Researcher: A loop tyrosine stands out in this site on the DUF2023 domain-containing protein from Bacteroidales, with leucines and charged side chains around it. The binder is a 71-residue helical minibinder.

The target sequence is MSAEEFSRYDSMKLFLHQIYEFQKGVRSLVLCTMCRTCASLLSERLERLGIAYRIQSVTDSKVNLYFGNRMCLETVATFIHKPLNELSAEEDFMLGAMLGYDIAGQCERYCKRKSPGVSSEQAAVN

The starting binder is DIIERFVVLQFSYQLHSISNGSYGSEDVLKSYLRHHIRAYRKLAEEATDPDEKAYAEAVIRASEEMLKRFQ

Here is the predicted structure of the unmutated complex.
Amino acid sequence: MSAEEFSRYDSMKLFLHQIYEFQKGVRSLVLCTMCRTCASLLSERLERLGIAYRIQSVTDSKVNLYFGNRMCLETVATFIHKPLNELSAEEDFMLGAMLGYDIAGQCERYCKRKSPGVSSEQAAVN
Amino acid sequence: DIIERFVVLQFSYQLHSISNGSYGSEDVLKSYLRHHIRAYRKLAEEATDPDEKAYAEAVIRASEEMLKRFQ
Repeated sequence: MSAEEFSRYDSMKLFLHQIYEFQKGVRSLVLCTMCRTCASLLSERLERLGIAYRIQSVTDSKVNLYFGNRMCLETVATFIHKPLNELSAEEDFMLGAMLGYDIAGQCERYCKRKSPGVSSEQAAVN
Repeated sequence: DIIERFVVLQFSYQLHSISNGSYGSEDVLKSYLRHHIRAYRKLAEEATDPDEKAYAEAVIRASEEMLKRFQ
């Protein structure tokens, strides 16, 4: 068993764990970055479970697989056409909130992006 | 622990996906871990299966340990 095969096995267990968390309500939207072949196989399992999903190409060999709540996926669909590092402050905030990050932290990050001068002055005082 | 490694690994992948050049990782990690702890405490309290309860408690311990390293 090569290191690549072992690493791929770990990623599969990680994916199944994310399904478990979604089904238990830990979070409403899951984002997993993986190879295209893995995404094809795992999307078949999501289909059997009746879980909505979307795939976004990142590179020739890597994709982002999103799965979870249908309305969360509808929201993602409005900006999935661009790379995640090119999201607006508003789009980034929506994604972070849906992925289950702390809302106070997301608000702080949002404010820093919209008003760098104000955030910089406040950070310097602190 | 293999479960703790998998949780850390998935978090790292999510962080890379979101913070693709945009975020400091420490605040994002803390935010994720605080939510994780809250959600799994609820699961542990509601669990009827002892194995499920024990797993939730293991996730909480791993998340709390990780959070302590960033304080």

Modeller: All the structures and outcomes here are computed predictions, not measurements. Each candidate is built on the running best and compared with it.

Researcher: In the binder's first helix, Gln10 rests against target Leu14. What does Q10V do?

Modeller: Predicted affinity is about the same, so the starting design stays. Valine also reaches Leu14, which apparently suffices in this pose.

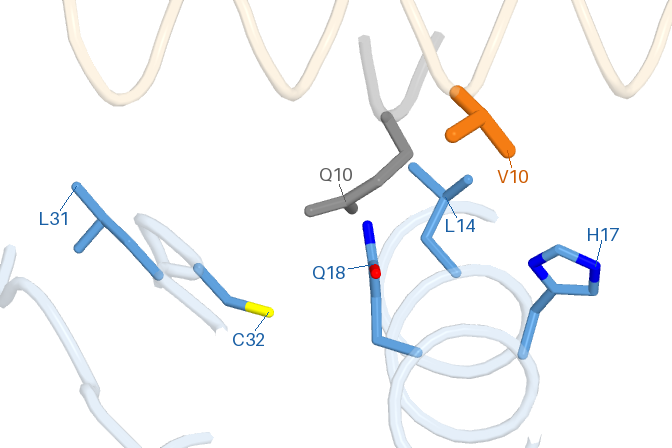
Q10V near target Leu14, His17 and Gln18, with the old side chain gray, the new one orange and target residues blue. Each close-up shows one of several predicted models, with close polar atoms joined by dashes; only those that persist from model to model count as bonds in the text.

Researcher: What about L9V with Y32K? Binder Leu9 touches target Leu14, while Tyr32, in the second helix, hydrogen-bonds to target Arg27 and lies against it and Tyr101.

Modeller: The calculation strongly disfavors the pair, which is dropped. No reliable pose emerges. Replacing a ring with a positive charge beside Arg27 could be costly, but the shorter valine may contribute too.

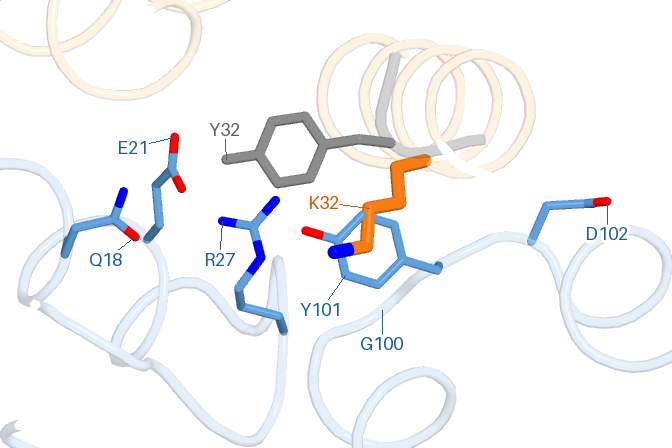
Y32K overlaid on the earlier pose, near target Arg27 and Tyr101.

Researcher: Take Y23R, S31V and E52Q together. The binder's loop residue Tyr23 hydrogen-bonds to target Asp92 and Arg109, Ser31 bonds to the target backbone at Asp102, and third-helix Glu52 forms a salt bridge with target Lys24.

Modeller: The modelled interaction gets far weaker, and the running best stands. With three polar contacts altered and no dependable placement, I cannot single out a cause.

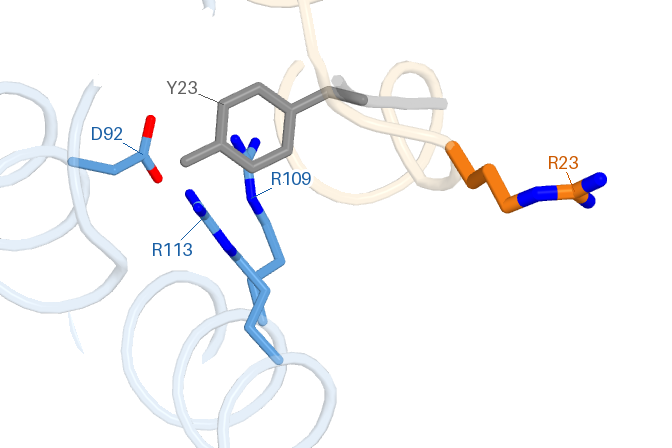
Y23R overlaid on the earlier pose, near target Asp92 and Arg109.

Researcher: And S17K with E52Y? Binder Ser17 touches target Leu31 and hydrogen-bonds to Thr33, and Glu52 pairs with target Lys24.

Modeller: Predicted affinity is much lower, so neither is kept. The pose is uncertain. Lysine may be too long for the serine's space, and tyrosine cannot make a salt bridge.

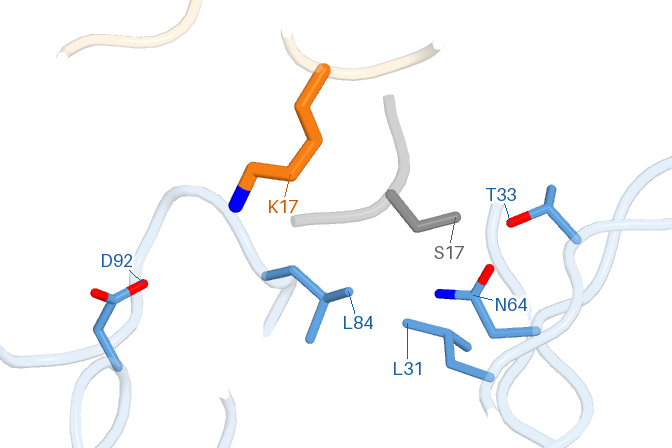
S17K overlaid on the earlier pose, near target Leu31 and Thr33.

Researcher: How does Y23R fare alone, replacing the tyrosine against target Asp92 and Arg109?

Modeller: It is favored by the calculation and becomes the running best. Arg23 forms a salt bridge with target Asp92, hydrogen-bonds to its backbone and to Gln106, and lies against Tyr101. These gains probably outweigh the like charge of nearby target Arg109. The earlier triple's loss therefore points toward S31V, E52Q or the combination.

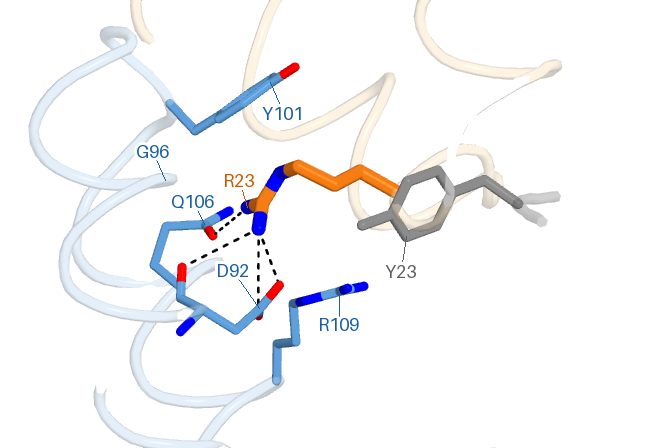
Y23R near target Asp92, Tyr101, Gln106 and Arg109, with the old binder overlaid on the new pose.

Researcher: What of Y13F with K42R? Binder Tyr13 contacts target Leu14, and Lys42 has no consistent partner.

Modeller: The modelled interaction gets stronger, and both carry forward. Phe13 nestles among target Ser11, Leu14, Phe15, Gln18 and Cys32, while Arg42 finds no steady contact. Binder Gln10 also shifts its hydrogen bonds to target Gln18 and the Leu14 backbone. Losing the hydroxyl plausibly suits this largely nonpolar patch, though neither substitution is isolated.

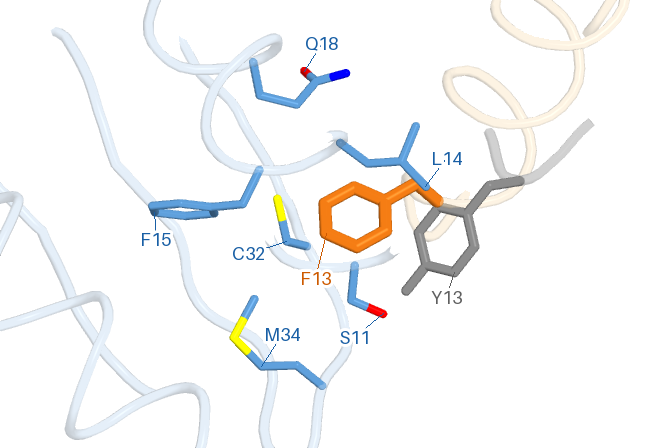
Y13F near target Leu14, Phe15 and Cys32, with the old binder overlaid on the new pose.

Researcher: Suppose Q10Y joins S31V. Binder Gln10 has those two bonds, and Ser31 now touches target Tyr101 and bonds to Asp102 and Gln106.

Modeller: Predicted affinity falls sharply, and both are discarded. The binder has no trustworthy pose. Valine lacks serine's hydroxyl, which could explain both S31V losses, but the bulky tyrosine is also a suspect.

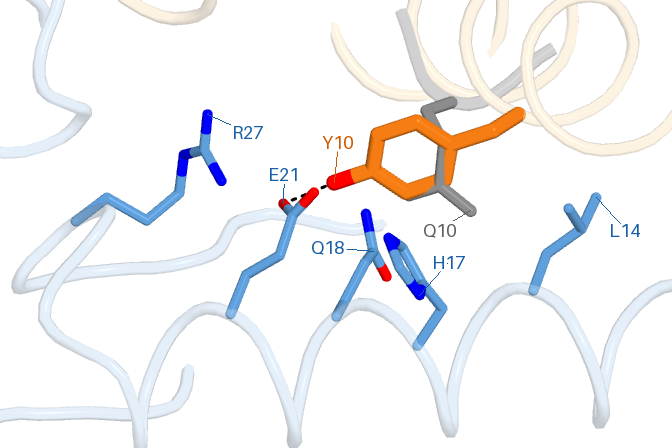
Q10Y near target Leu14, His17 and Gln18.

Researcher: Binder His36 hydrogen-bonds to target Glu21, and Glu52 pairs with target Lys24. What happens with H36R and E52W?

Modeller: They are heavily disfavored by the calculation and set aside. No convincing complex forms. Arginine might seem to suit Glu21, but its length could misfit, and tryptophan removes a charge pair.

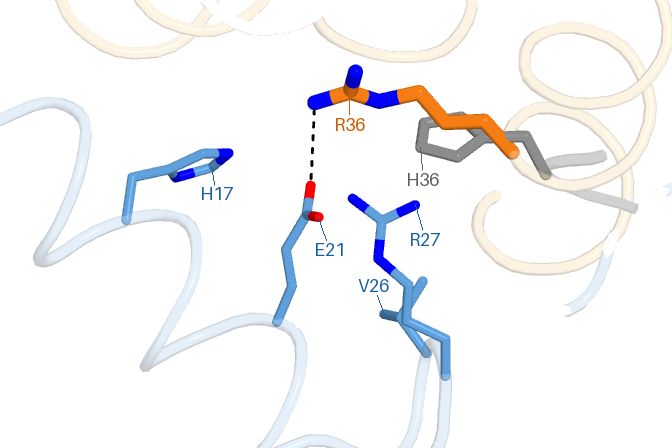
H36R near target Glu21 and Arg27.

Researcher: Binder Asp27, early in the second helix, only grazes target Lys112. What about D27R?

Modeller: Predicted affinity is lower, so aspartate stays. Arginine brings a positive charge near Lys112, and binder Ser31 loses its bond to target Gln106. Either could contribute.

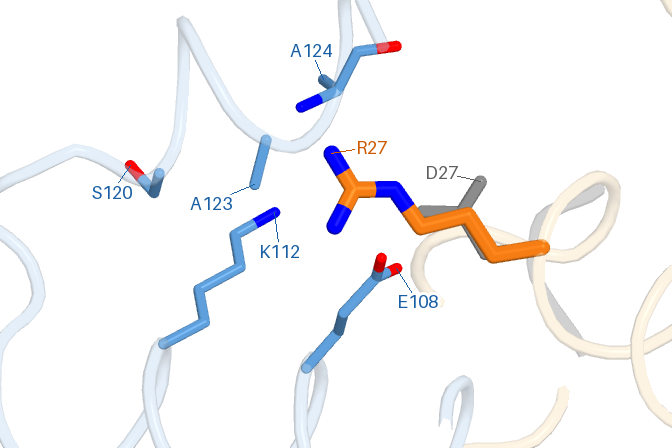
D27R near target Glu108 and Lys112.

Researcher: What does Q10I do, given that binder Gln10 touches target Leu14 and His17 and bonds to Gln18 and the Leu14 backbone?

Modeller: The modelled interaction weakens, and glutamine remains. Isoleucine keeps the packing without the bonds. The pose also shifts, drawing binder Leu9 off target Leu14 and Phe13 off target Phe15 and Gln18. Since valine was tolerated earlier, that shift may matter more than the missing amide.

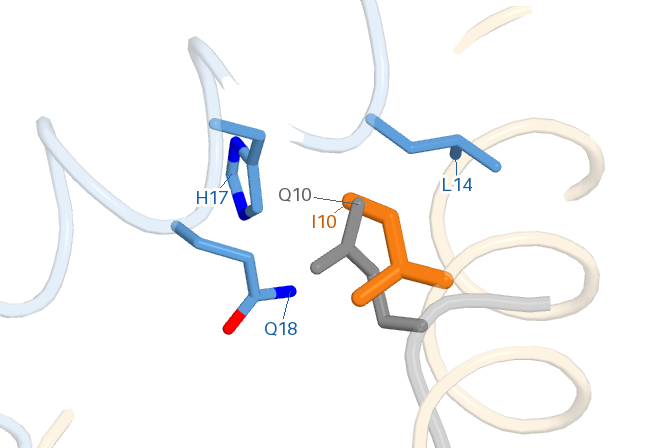
Q10I near target Leu14, His17 and Gln18.

Researcher: Consider Y32V with A39M. Binder Tyr32 leans on target Tyr101, and Ala39 on target Val26.

Modeller: Predicted affinity is far lower, leaving the running best unchanged. Both new residues keep those partners, while binder Gln10 trades its bonds for others. The contacts do not clearly explain so large a loss.

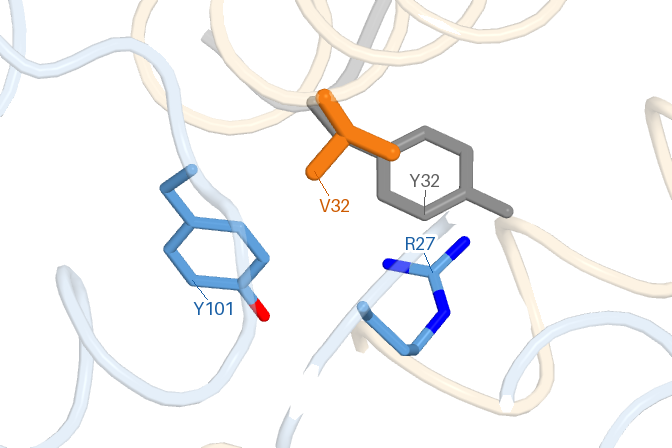
Y32V near target Arg27 and Tyr101.

Researcher: How about G21I, S22G and V28A? Binder Gly21, ending the first helix, and loop residue Ser22 have no lasting contacts, while Val28 touches target Tyr101.

Modeller: The calculation favors this candidate, making it the running best. In a shifted pose, Ile21 meets target Leu31 and Leu84, Gly22 brushes target Arg109, and Ala28 only skims Tyr101. Covering two leucines is an attractive explanation, but the three substitutions cannot be separated.

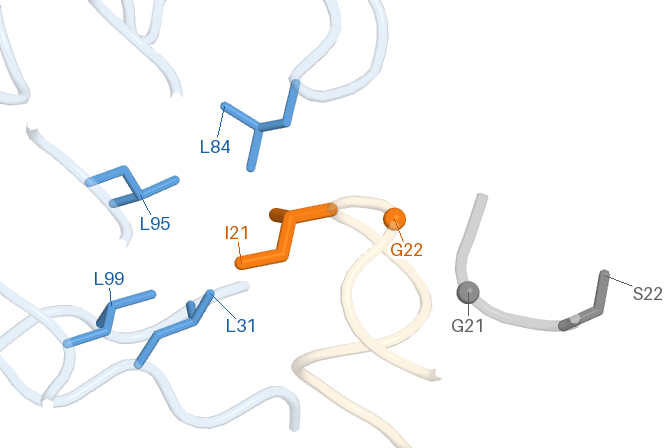
G21I and S22G near target Leu31 and Leu84, with the old binder overlaid on the new pose.

Researcher: Binder Asp27 still only brushes target Lys112. What does D27R do in this pose?

Modeller: The modelled interaction is weaker, so it is not adopted. Arginine forms salt bridges with target Asp102 and Glu108, but binder Ser31 loses contacts with target Tyr101, Asp102 and Gln106. Disturbing Ser31 is common to both D27R candidates and may cost more than the bridges return.

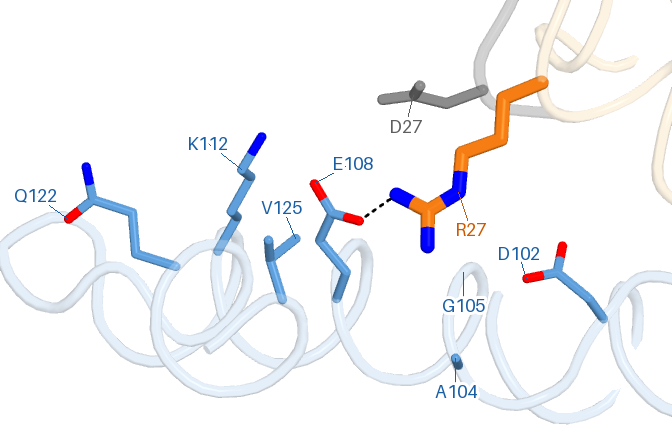
D27R near target Asp102, Glu108 and Lys112.

Researcher: And N20E, D27R and Y32H together? Binder Asn20 bonds to target Thr33, Asp27 is near target Lys112, and Tyr32 bonds to target Arg27 and lies against it and Tyr101.

Modeller: Predicted affinity drops steeply, and none is retained. The new arginine pairs with target Asp102, but Glu20 scarcely reaches target Thr33 and Lys62, and His32 hardly meets the target's Arg27. Binder Ser17 also loses its bond to the Thr33 backbone. The losses probably add up.

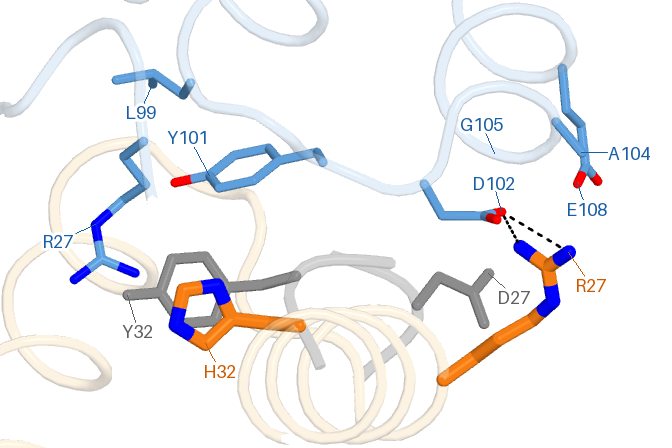
Y32H and D27R near target Arg27, Tyr101 and Asp102.

Researcher: What about Q14M with A28F? Binder Gln14 rests on target Gln18, and Ala28 skims target Tyr101.

Modeller: The pair is disfavored by the calculation and left behind. Met14 keeps the Gln18 contact and Phe28 packs against Tyr101, but binder Tyr32 loses that tyrosine, and Ser31 loses bonds to target Asp102 and Gln106. The added ring may crowd its neighbors, though methionine's share is unknown.

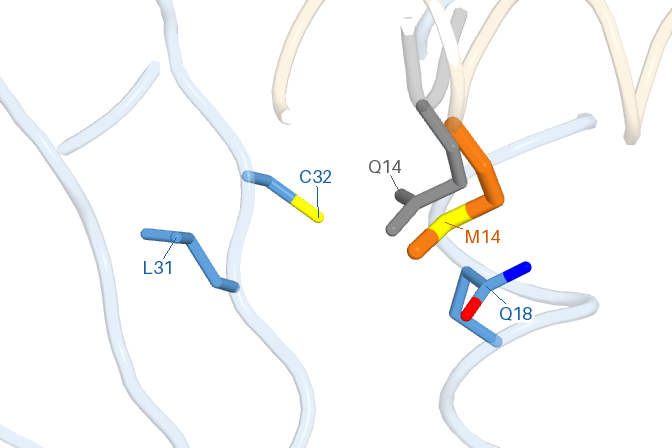
Q14M near target Gln18, Leu31 and Cys32.

Researcher: Binder Ile18, in the first helix, now hardly reaches target Tyr101. How does I18M fare?

Modeller: Predicted affinity is higher, giving a new running best. Met18 settles against Tyr101, probably because its longer, flexible side chain spans the gap.

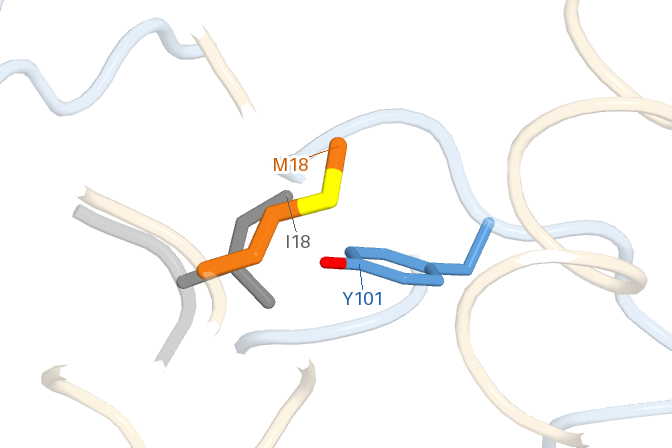
I18M beside target Tyr101.

Researcher: And Q10I in this setting, where binder Gln10 still touches target Leu14 and His17 and makes its two hydrogen bonds?

Modeller: The modelled interaction is essentially unchanged, so glutamine is kept. Isoleucine preserves the packing, although binder Asp27 loses a salt bridge it had formed with target Lys112. The glutamine's bonds seem dispensable here.

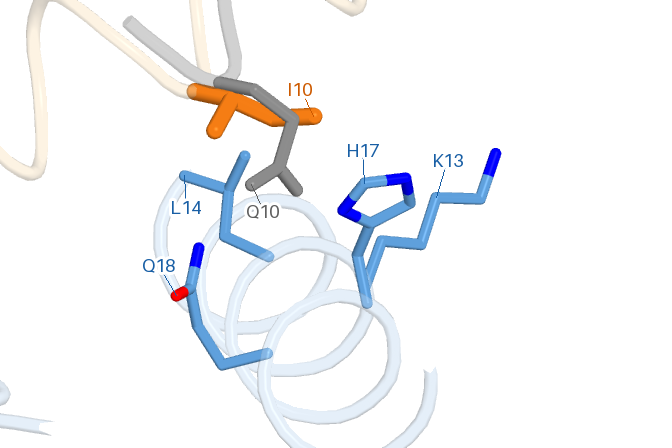
Q10I near target Lys13, Leu14, His17 and Gln18.

Researcher: Which design is best overall?

Modeller: The one carrying Y13F, I18M, G21I, S22G, Y23R, V28A and K42R. Its predicted affinity is far higher than the start's, and its interface is modelled with confidence. Arg42 now hydrogen-bonds to the target backbone at Lys24 and Gly25.

Its sequence is DIIERFVVLQFSFQLHSMSNIGRGSEDALKSYLRHHIRAYRRLAEEATDPDEKAYAEAVIRASEEMLKRFQ

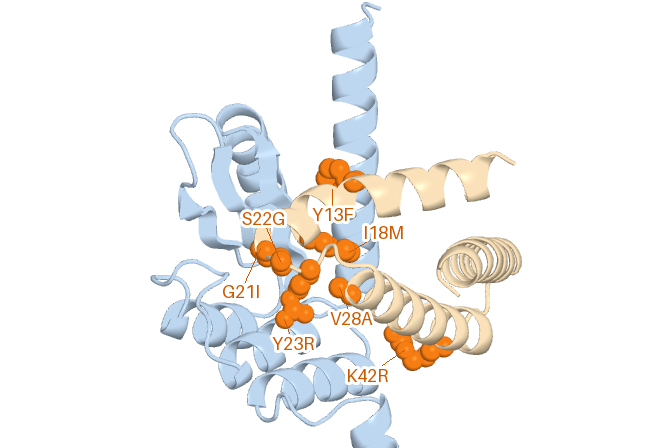
The final complex, with the target pale blue, the binder pale orange and side chains that differ from the start as orange spheres.

Researcher: So what does this target want from a binder?

Modeller: The predictions favor nonpolar side chains along the binder's first helix: Phe13 against target Leu14 and Cys32, Met18 against Tyr101, and Ile21 against Leu31 and Leu84. In the loop, they favor binder Arg23 paired with target Asp92. Only Met18 and Arg23 show their benefit as single substitutions.

They also favor keeping binder Ser17 small and polar beside target Thr33, Ser31 bonded to target Asp102 and Gln106, and Tyr32 against target Arg27 and Tyr101, although that evidence comes from combined substitutions. Binder position 10 can accept a branched nonpolar residue, depending on context.

The calculation disfavors arginine at binder position 27, even when it makes salt bridges. More tentatively, it argues against bulk at binder positions 28 and 39 and against replacing binder His36 or Glu52.